# Nanobody mutations at the interface with a DUF6275 family protein

The target is a DUF6275 family protein from Micrococcaceae.

Target sequence: MSEQDADQFLRKAKDAVITVEYPHHQFIPNELYVVWFCKALGNWKALVSTDVWDGAYWEVTYNGAKQEAYVDTYKKLSNVCIPDRT

Starting nanobody, numbered sequentially: QVQLQESGGGLVQAGGSLTLSCAVSGLISDLYAIGWFRQAPGKEREFVAAILIFYSPTYYTDSVKGRFTISRDNAKNTVFLQMNSLKPEDTAVYYCAAIDWNTGGYPGREEGYDYWGQGTQVTVSS

A model of the two together, with the target as the first chain:
Amino acid sequence: MSEQDADQFLRKAKDAVITVEYPHHQFIPNELYVVWFCKALGNWKALVSTDVWDGAYWEVTYNGAKQEAYVDTYKKLSNVCIPDRT
Amino acid sequence: QVQLQESGGGLVQAGGSLTLSCAVSGLISDLYAIGWFRQAPGKEREFVAAILIFYSPTYYTDSVKGRFTISRDNAKNTVFLQMNSLKPEDTAVYYCAAIDWNTGGYPGREEGYDYWGQGTQVTVSS
Repeated sequence: MSEQDADQFLRKAKDAVITVEYPHHQFIPNELYVVWFCKALGNWKALVSTDVWDGAYWEVTYNGAKQEAYVDTYKKLSNVCIPDRT
Repeated sequence: QVQLQESGGGLVQAGGSLTLSCAVSGLISDLYAIGWFRQAPGKEREFVAAILIFYSPTYYTDSVKGRFTISRDNAKNTVFLQMNSLKPEDTAVYYCAAIDWNTGGYPGREEGYDYWGQGTQVTVSS
């Protein structure tokens, strides 16, 4: 996998997140980061997150054979503190 | 190096339509967004519309929503601004501009735009 191919996929992953969140939240590329990604046989998957929206991240799956991306949106539903006892 | 050249400006009567074109030379895939700005005499340059390059979501200033449409010709590295229901207050010099991916700025703010065209005059008569 070339650096250019990986860079192109990571740009597409961020653009996909920006696209699916508009108009409800307008992200820019520098507000998003890729936590991890992998490629197998022309298919790609990336986890995209952000520092500007607490508790949100996206899984972007690119199907190379179909030339299409799927975006799964994950949002934190709750945050509960459970302290140690004693 | 990215260069932008506008065309399609001119004189049109109120209620009329006009299509502006922005030809992009260089690698359009290195760009994050292409947008249109306008500057009326004695006023600051203002955002009109923008389109992102890969999945093509569009952004508009409120005063043009429903009247203007930004689009991209996939075959010709060209971005269009279709202007319908034109009003005298749309009279301005219209500038095409682009954001490099590495800059990645907000499409509605001119400070994030790295490349600018020379401008094309649009005049809407009453």

All structures and binding effects described here are computed predictions rather than measurements.

## Contacts of CDR2 and CDR3

The first trial makes Y55F in CDR2, where the tyrosine rests against target K12, D15, A16 and T19. Following this mutation, the target is predicted to be bound better than by the starting design, and the variant becomes the current lead. F55 exchanges target T19 for A69 and takes over from binder F54 a backbone hydrogen bond to target D15. Losing the hydroxyl may let the ring settle closer to the target's nonpolar alanines.

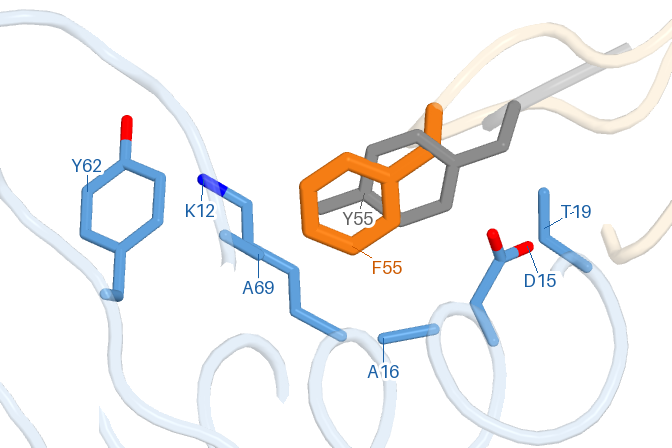
Y55F beside target K12, D15, A16, T19 and A69, with the old side chain gray, the new one orange and target residues blue. Dashes in these pictures mark polar contacts in a single prediction; the text goes by what most predictions agree on, which may be fewer bonds.

The second trial pairs L52G in CDR2 with G104V in CDR3. L52 grazes target D15, I18 and T19, and G104 grazes target I28 and P29. Predicted binding after these mutations is weaker, so the current lead stands. The variant finds no reliable placement, and either the lost leucine or the added valine could be responsible.

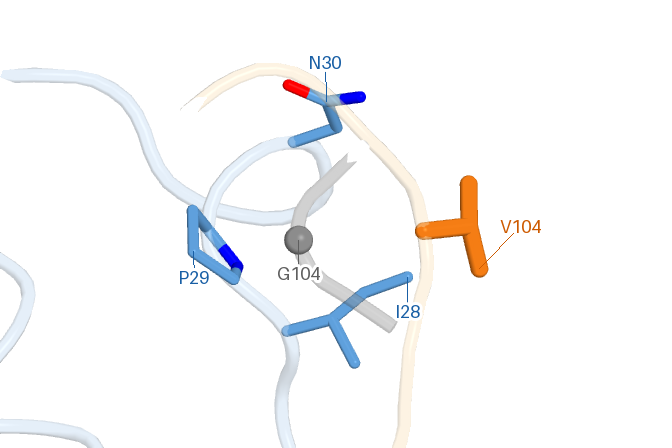
G104V laid onto the earlier design's pose, with target I28, P29 and N30.

The third trial combines L52R, at the same lightly touching leucine, with W101K in CDR3, where tryptophan lies against target R11 and P29. This variant, set against the current lead, is a stronger predicted binder and replaces it. R52 forms a salt bridge with target D15, packs against I18 and hydrogen-bonds to T19. K101 pairs with target D7 while lying against the similarly charged R11. Binder L31 gains a backbone hydrogen bond to target R11, whereas binder D30 loses its salt bridge and F55 its backbone bond. Matching the acidic groups of the target helix probably helps, although the two mutations cannot be credited separately.

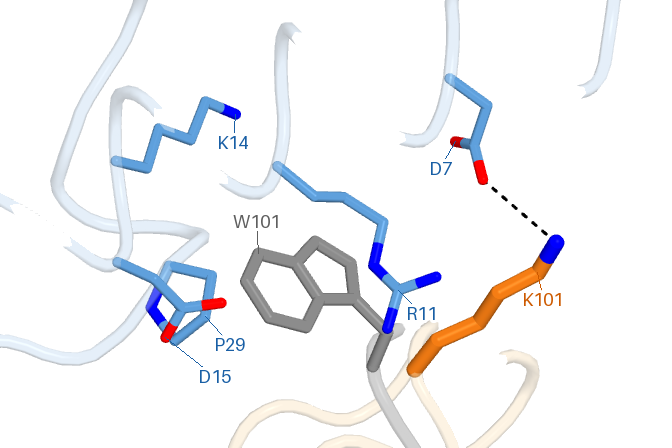
W101K with target D7, R11, K14, D15 and P29.

The fourth trial makes Y59F in CDR2, where the ring meets target Y22. The mutation appears to impair modelled binding and is dropped. F59 keeps the same packing, so the contacts do not explain the loss.

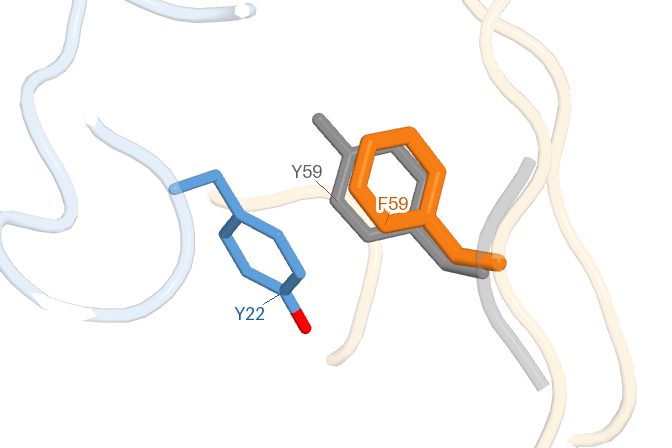
Y59F with target Y22.

## The surface around target I18 and P29

The fifth trial makes Y32N in CDR1, replacing a ring that lies against target D15, I18 and P29. Following it, the target is predicted to be bound far worse than by the current lead, which is retained. N32 hydrogen-bonds to target R11 and binder F55 reaches target Y62, but R52 loses its bond to target T19 and K101 its bridge to target D7. The ring probably fills a partly nonpolar space and steadies neighbouring contacts in a way the small amide cannot.

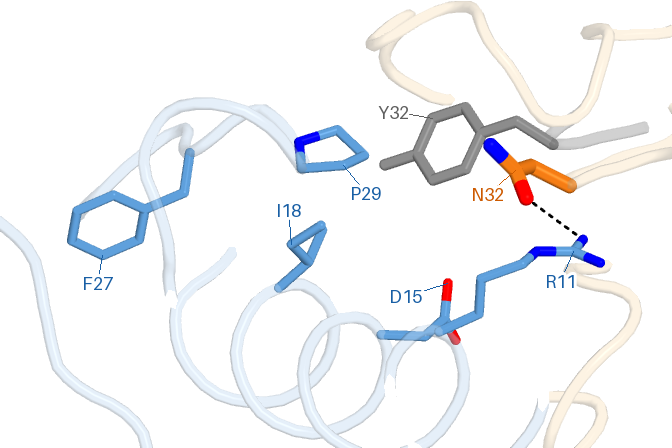
Y32N with target R11, D15, I18, F27 and P29.

The sixth trial makes G104M, at the glycine that skims target I28 and P29. Computed binding after this mutation is weaker, and glycine stays. M104 packs against target P29 and N30, while binder Y32 loses contact with target I18. A side chain here may crowd the interface or restrict the loop, outweighing the added packing.

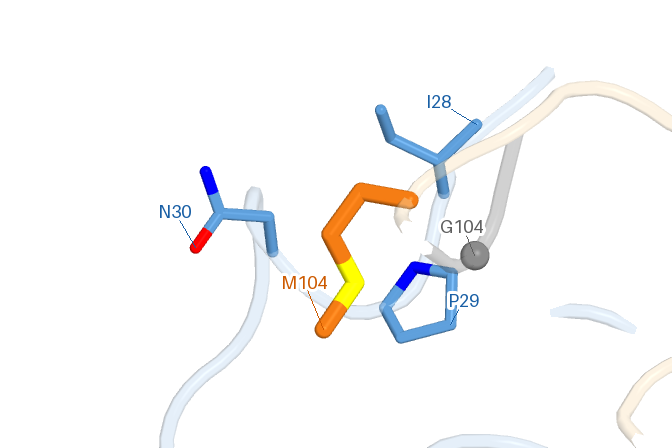
G104M with target I28, P29 and N30.

The seventh trial joins S29W in CDR1 to R52Y. The S29 backbone hydrogen-bonds to target R11, and R52 engages target D15, I18 and T19. The variant is a far weaker predicted binder than the current lead and is discarded. No dependable pose emerges. Tyrosine cannot form the salt bridge, though the bulky tryptophan may also contribute.

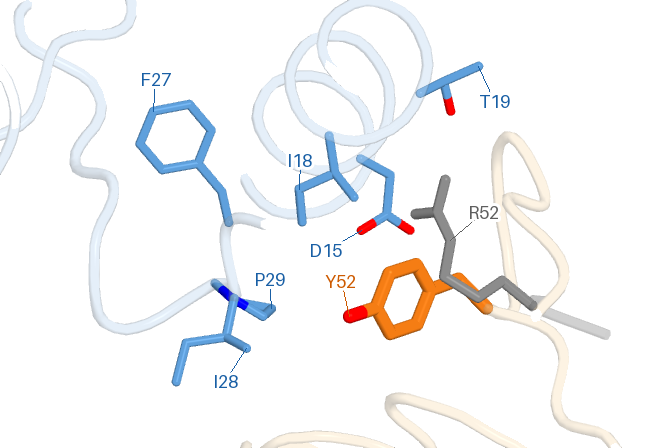
R52Y with target D15, I18, T19 and P29.

The eighth trial makes K101Y and P107D in CDR3. K101 bridges to target D7 and lies along R11, while P107 has no consistent target contact. The pair appears to impair modelled binding greatly and is not kept. Y101 packs against target R11 and P29, and D107 makes no lasting contact. Binder D30 regains its bridge to target R11, but L31 loses its backbone bond. The cost could come from losing the pairing with target D7 or from removing a proline that shapes the loop.

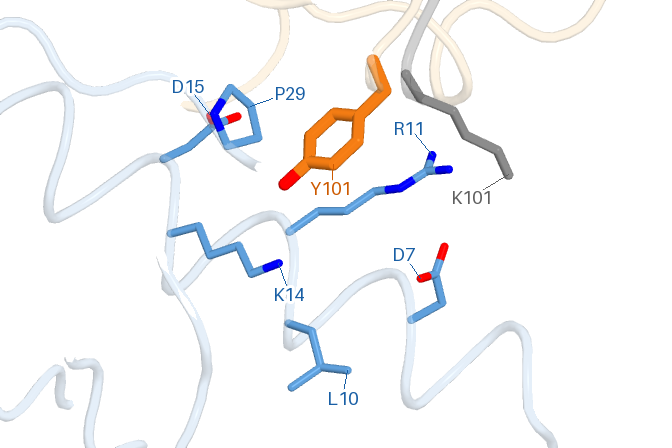
K101Y with target D7, R11, K14 and P29.

## The aromatic residues of CDR1 and CDR2

The ninth trial combines F54M in CDR2 with G104A. F54 lies across target Q8, R11, K12 and D15, while G104 only brushes target I28 and P29. Following these mutations, the target is predicted to be bound far worse, and the current lead remains. The complex cannot be placed with confidence. Flexible methionine may substitute poorly for a flat ring, but the alanine could share the blame.

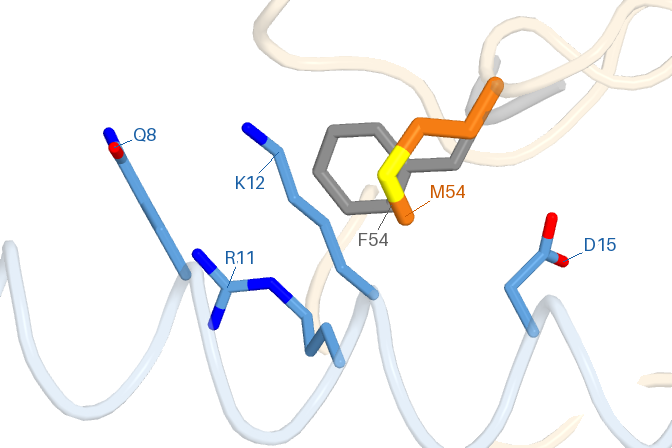
F54M with target Q8, R11, K12 and D15.

The tenth trial changes that same helix-facing ring alone, with F54Q. Predicted binding after this mutation is far weaker, so it is set aside. Again there is no reliable pose. Although the target residues here are polar, their side chains include nonpolar carbon segments, which probably suit a broad ring better than an amide.

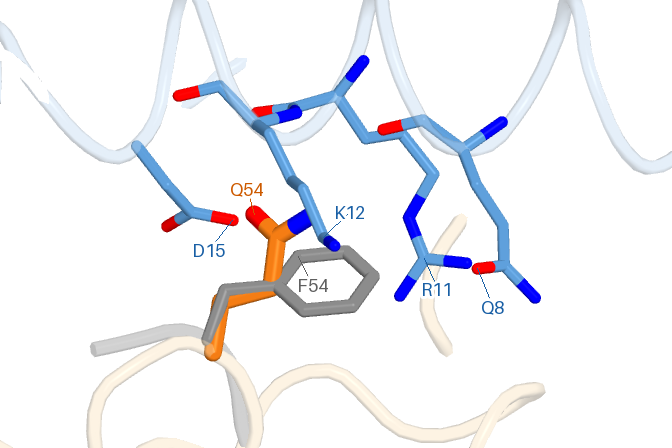
F54Q laid onto the earlier design's pose, with target Q8, R11, K12 and D15.

The eleventh trial makes Y32I and Y59F, altering the tyrosine against target D15, I18 and P29 and the one against target Y22. The variant is a far weaker predicted binder than the current lead and goes no further. Its placement is uncertain. Y59F alone costs less, which suggests that branched isoleucine fails to replace the ring at 32 despite being hydrophobic.

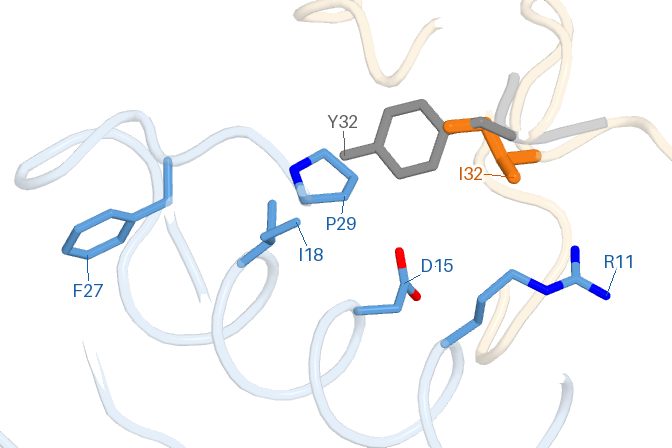
Y32I with target R11, D15, I18 and P29.

## Loop positions along the helix and near target N30

The twelfth trial makes S29A, at the serine whose backbone bonds to target R11. The mutation appears to have essentially no effect on modelled binding and is not adopted. A29 preserves the bond, as expected for a contact that needs no side-chain hydroxyl.

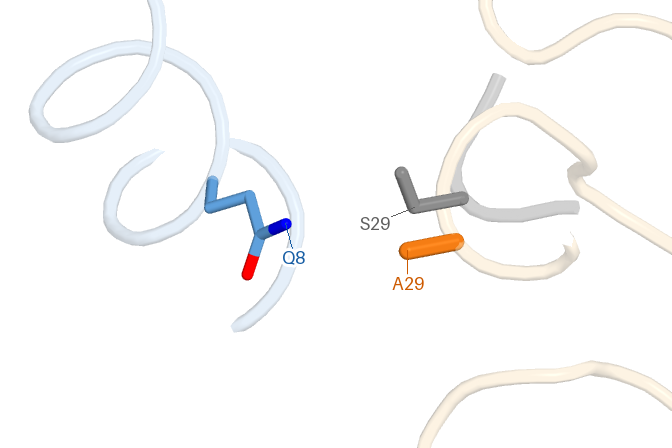
S29A with target Q8.

The thirteenth trial pairs R52Y with F54S, replacing both the arginine that bridges to target D15 and the ring spanning target Q8 to D15. Following these mutations, the target is predicted to be bound far worse, leaving the current lead in place. No credible pose is found, plausibly because charge pairing and helix packing are removed together.

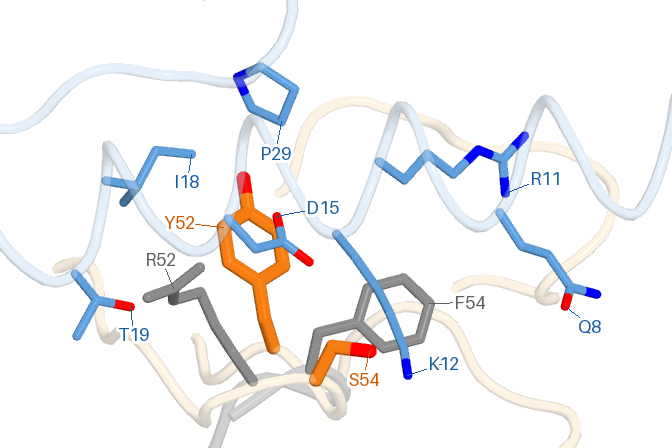
R52Y and F54S with target Q8, R11, K12, D15, I18 and T19.

The fourteenth trial combines R52M with T103P in CDR3. R52 contacts target D15, I18 and T19, whereas T103 makes only glancing contact with target N30. Computed binding after the pair is far weaker, and neither mutation is kept. The pose is unresolved. Methionine offers length without charge, and proline may distort the loop, but their effects cannot be separated.

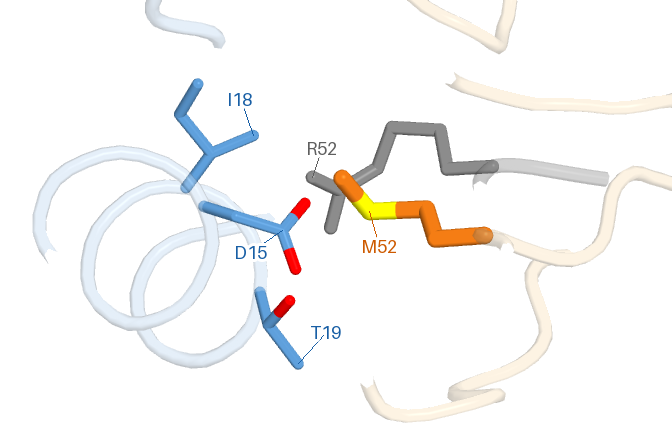
R52M with target D15, I18 and T19.

The fifteenth trial makes T103H, at the same threonine on the edge of target N30. The variant is predicted to be a roughly equivalent binder, so the current lead is unchanged. H103 touches target N30 just as lightly, suggesting that this side chain contributes little to the interface.

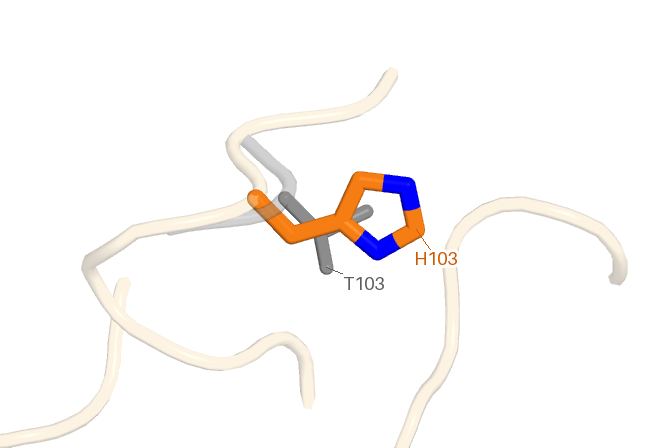
T103H, with no target residue near enough to be drawn.

The sixteenth trial makes R52S, shortening the side chain that reaches target D15, I18 and T19. The mutation appears to impair modelled binding severely and is rejected. S52 scarcely reaches target D15, and the nanobody shifts. Binder Y32 leaves target I18 to pack on R11 and hydrogen-bond to D15, and binder F55 meets target Y62. The backbone bonds from binder S29 and L31 to target R11 disappear. Arginine thus seems to hold the orientation of the current lead.

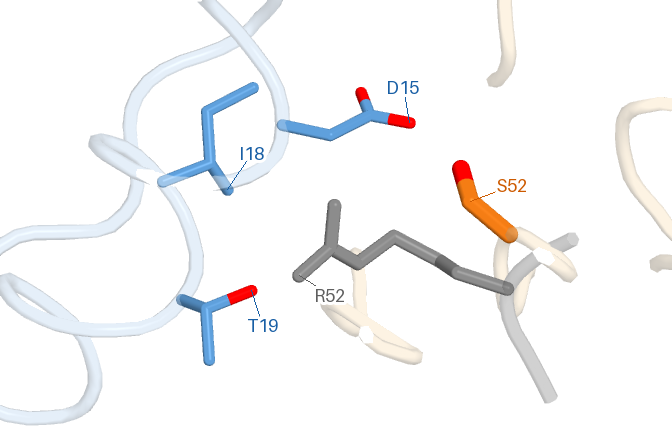
R52S with target D15, I18 and T19.

The seventeenth trial makes R52W, putting a large ring in place of the partner of target D15. Following it, the target is predicted to be bound far worse, and arginine stays. No trustworthy pose results. Since small and large replacements both fare poorly, the site probably rewards arginine's combination of reach, charge and hydrogen bonding.

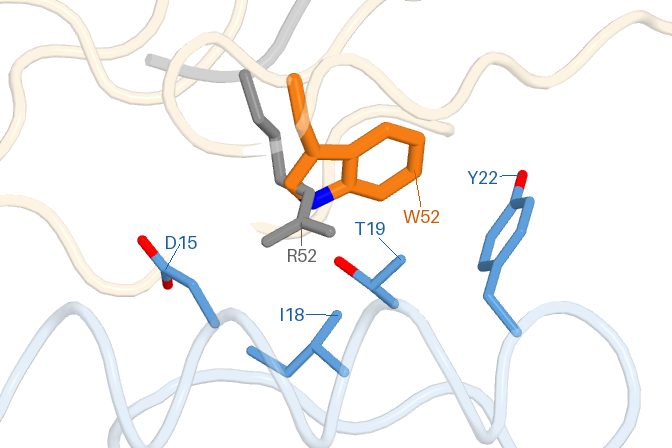
R52W with target D15, I18, T19 and Y22.

The eighteenth trial pairs S29N with N102D in CDR3. S29 bonds through its backbone to target R11, and N102 lightly touches target N30. Predicted binding after these mutations is stronger, and the variant becomes the current lead. Both positions keep their contacts, but the like-charge approach of binder K101 to target R11 disappears. The new aspartate might ease that repulsion, although neither mutation is tested alone.

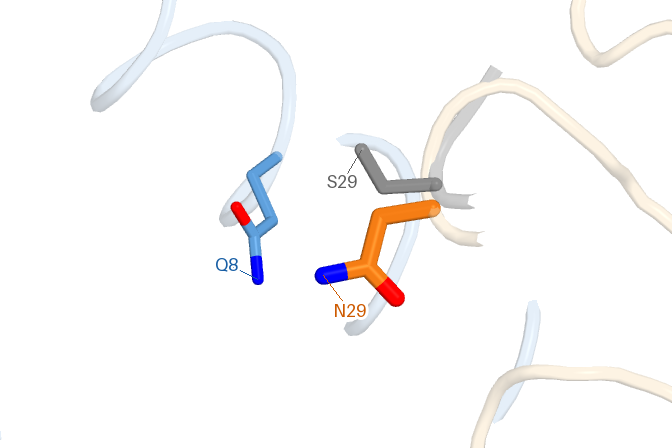
S29N with target Q8.

The nineteenth trial makes F55E, where the ring lies against target K12, D15, A16 and A69. The variant is a far weaker predicted binder than the current lead and is not retained. It has no well-defined pose. Glutamate probably sacrifices nonpolar packing and brings negative charge close to target D15.

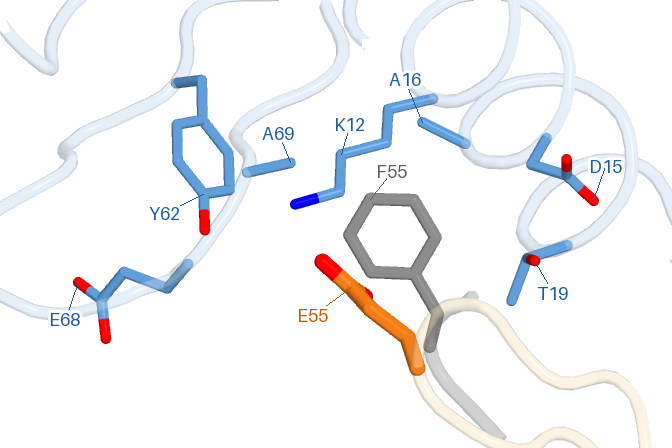
F55E laid onto the earlier design's pose, with target K12, D15, A16, E68 and A69.

## The interface as a whole

The best design comes from the eighteenth trial and carries S29N, L52R, Y55F, W101K and N102D. It is predicted to bind far better than the starting nanobody, with moderate confidence in the modelled interface.

Final sequence: QVQLQESGGGLVQAGGSLTLSCAVSGLINDLYAIGWFRQAPGKEREFVAAIRIFFSPTYYTDSVKGRFTISRDNAKNTVFLQMNSLKPEDTAVYYCAAIDKDTGGYPGREEGYDYWGQGTQVTVSS

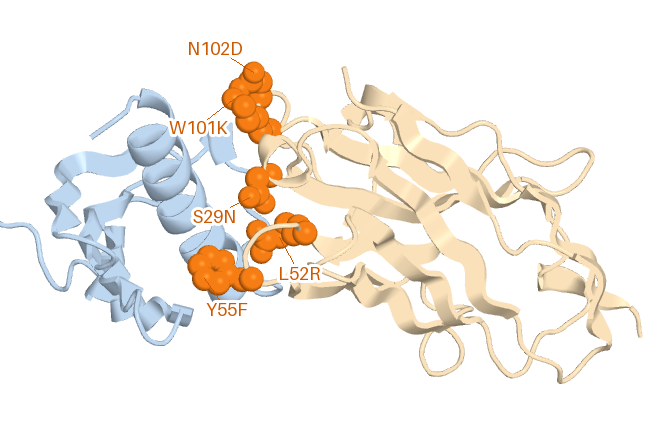
The final complex, with the target pale blue, the binder pale orange and side chains that differ from the start as orange spheres.

The predictions favor a binder that combines charge pairing with aromatic packing along the target helix. Position 52 is best served by arginine, which reaches target D15, I18 and T19. Phenylalanine suits position 54, across target Q8, R11, K12 and D15, and position 55, beside target A16 and A69. Tyrosine is preferred at 32, against target D15 and P29, and at 59, against target Y22. Lysine at 101 complements target D7, although its contribution is never isolated. The backbones of binder positions 29 and 31 hold target R11, while the unmutated binder P57 and Y106 cover target T19 and the Q26 and I28 loop, respectively.

Small side chains at 29 and histidine at 103 appear to be tolerated, and N29 with D102 is favored as a pair. The predictions argue against replacing R52 with an uncharged residue, removing the rings at 32, 54 or 55, removing the hydroxyl at 59, or adding bulk at 104.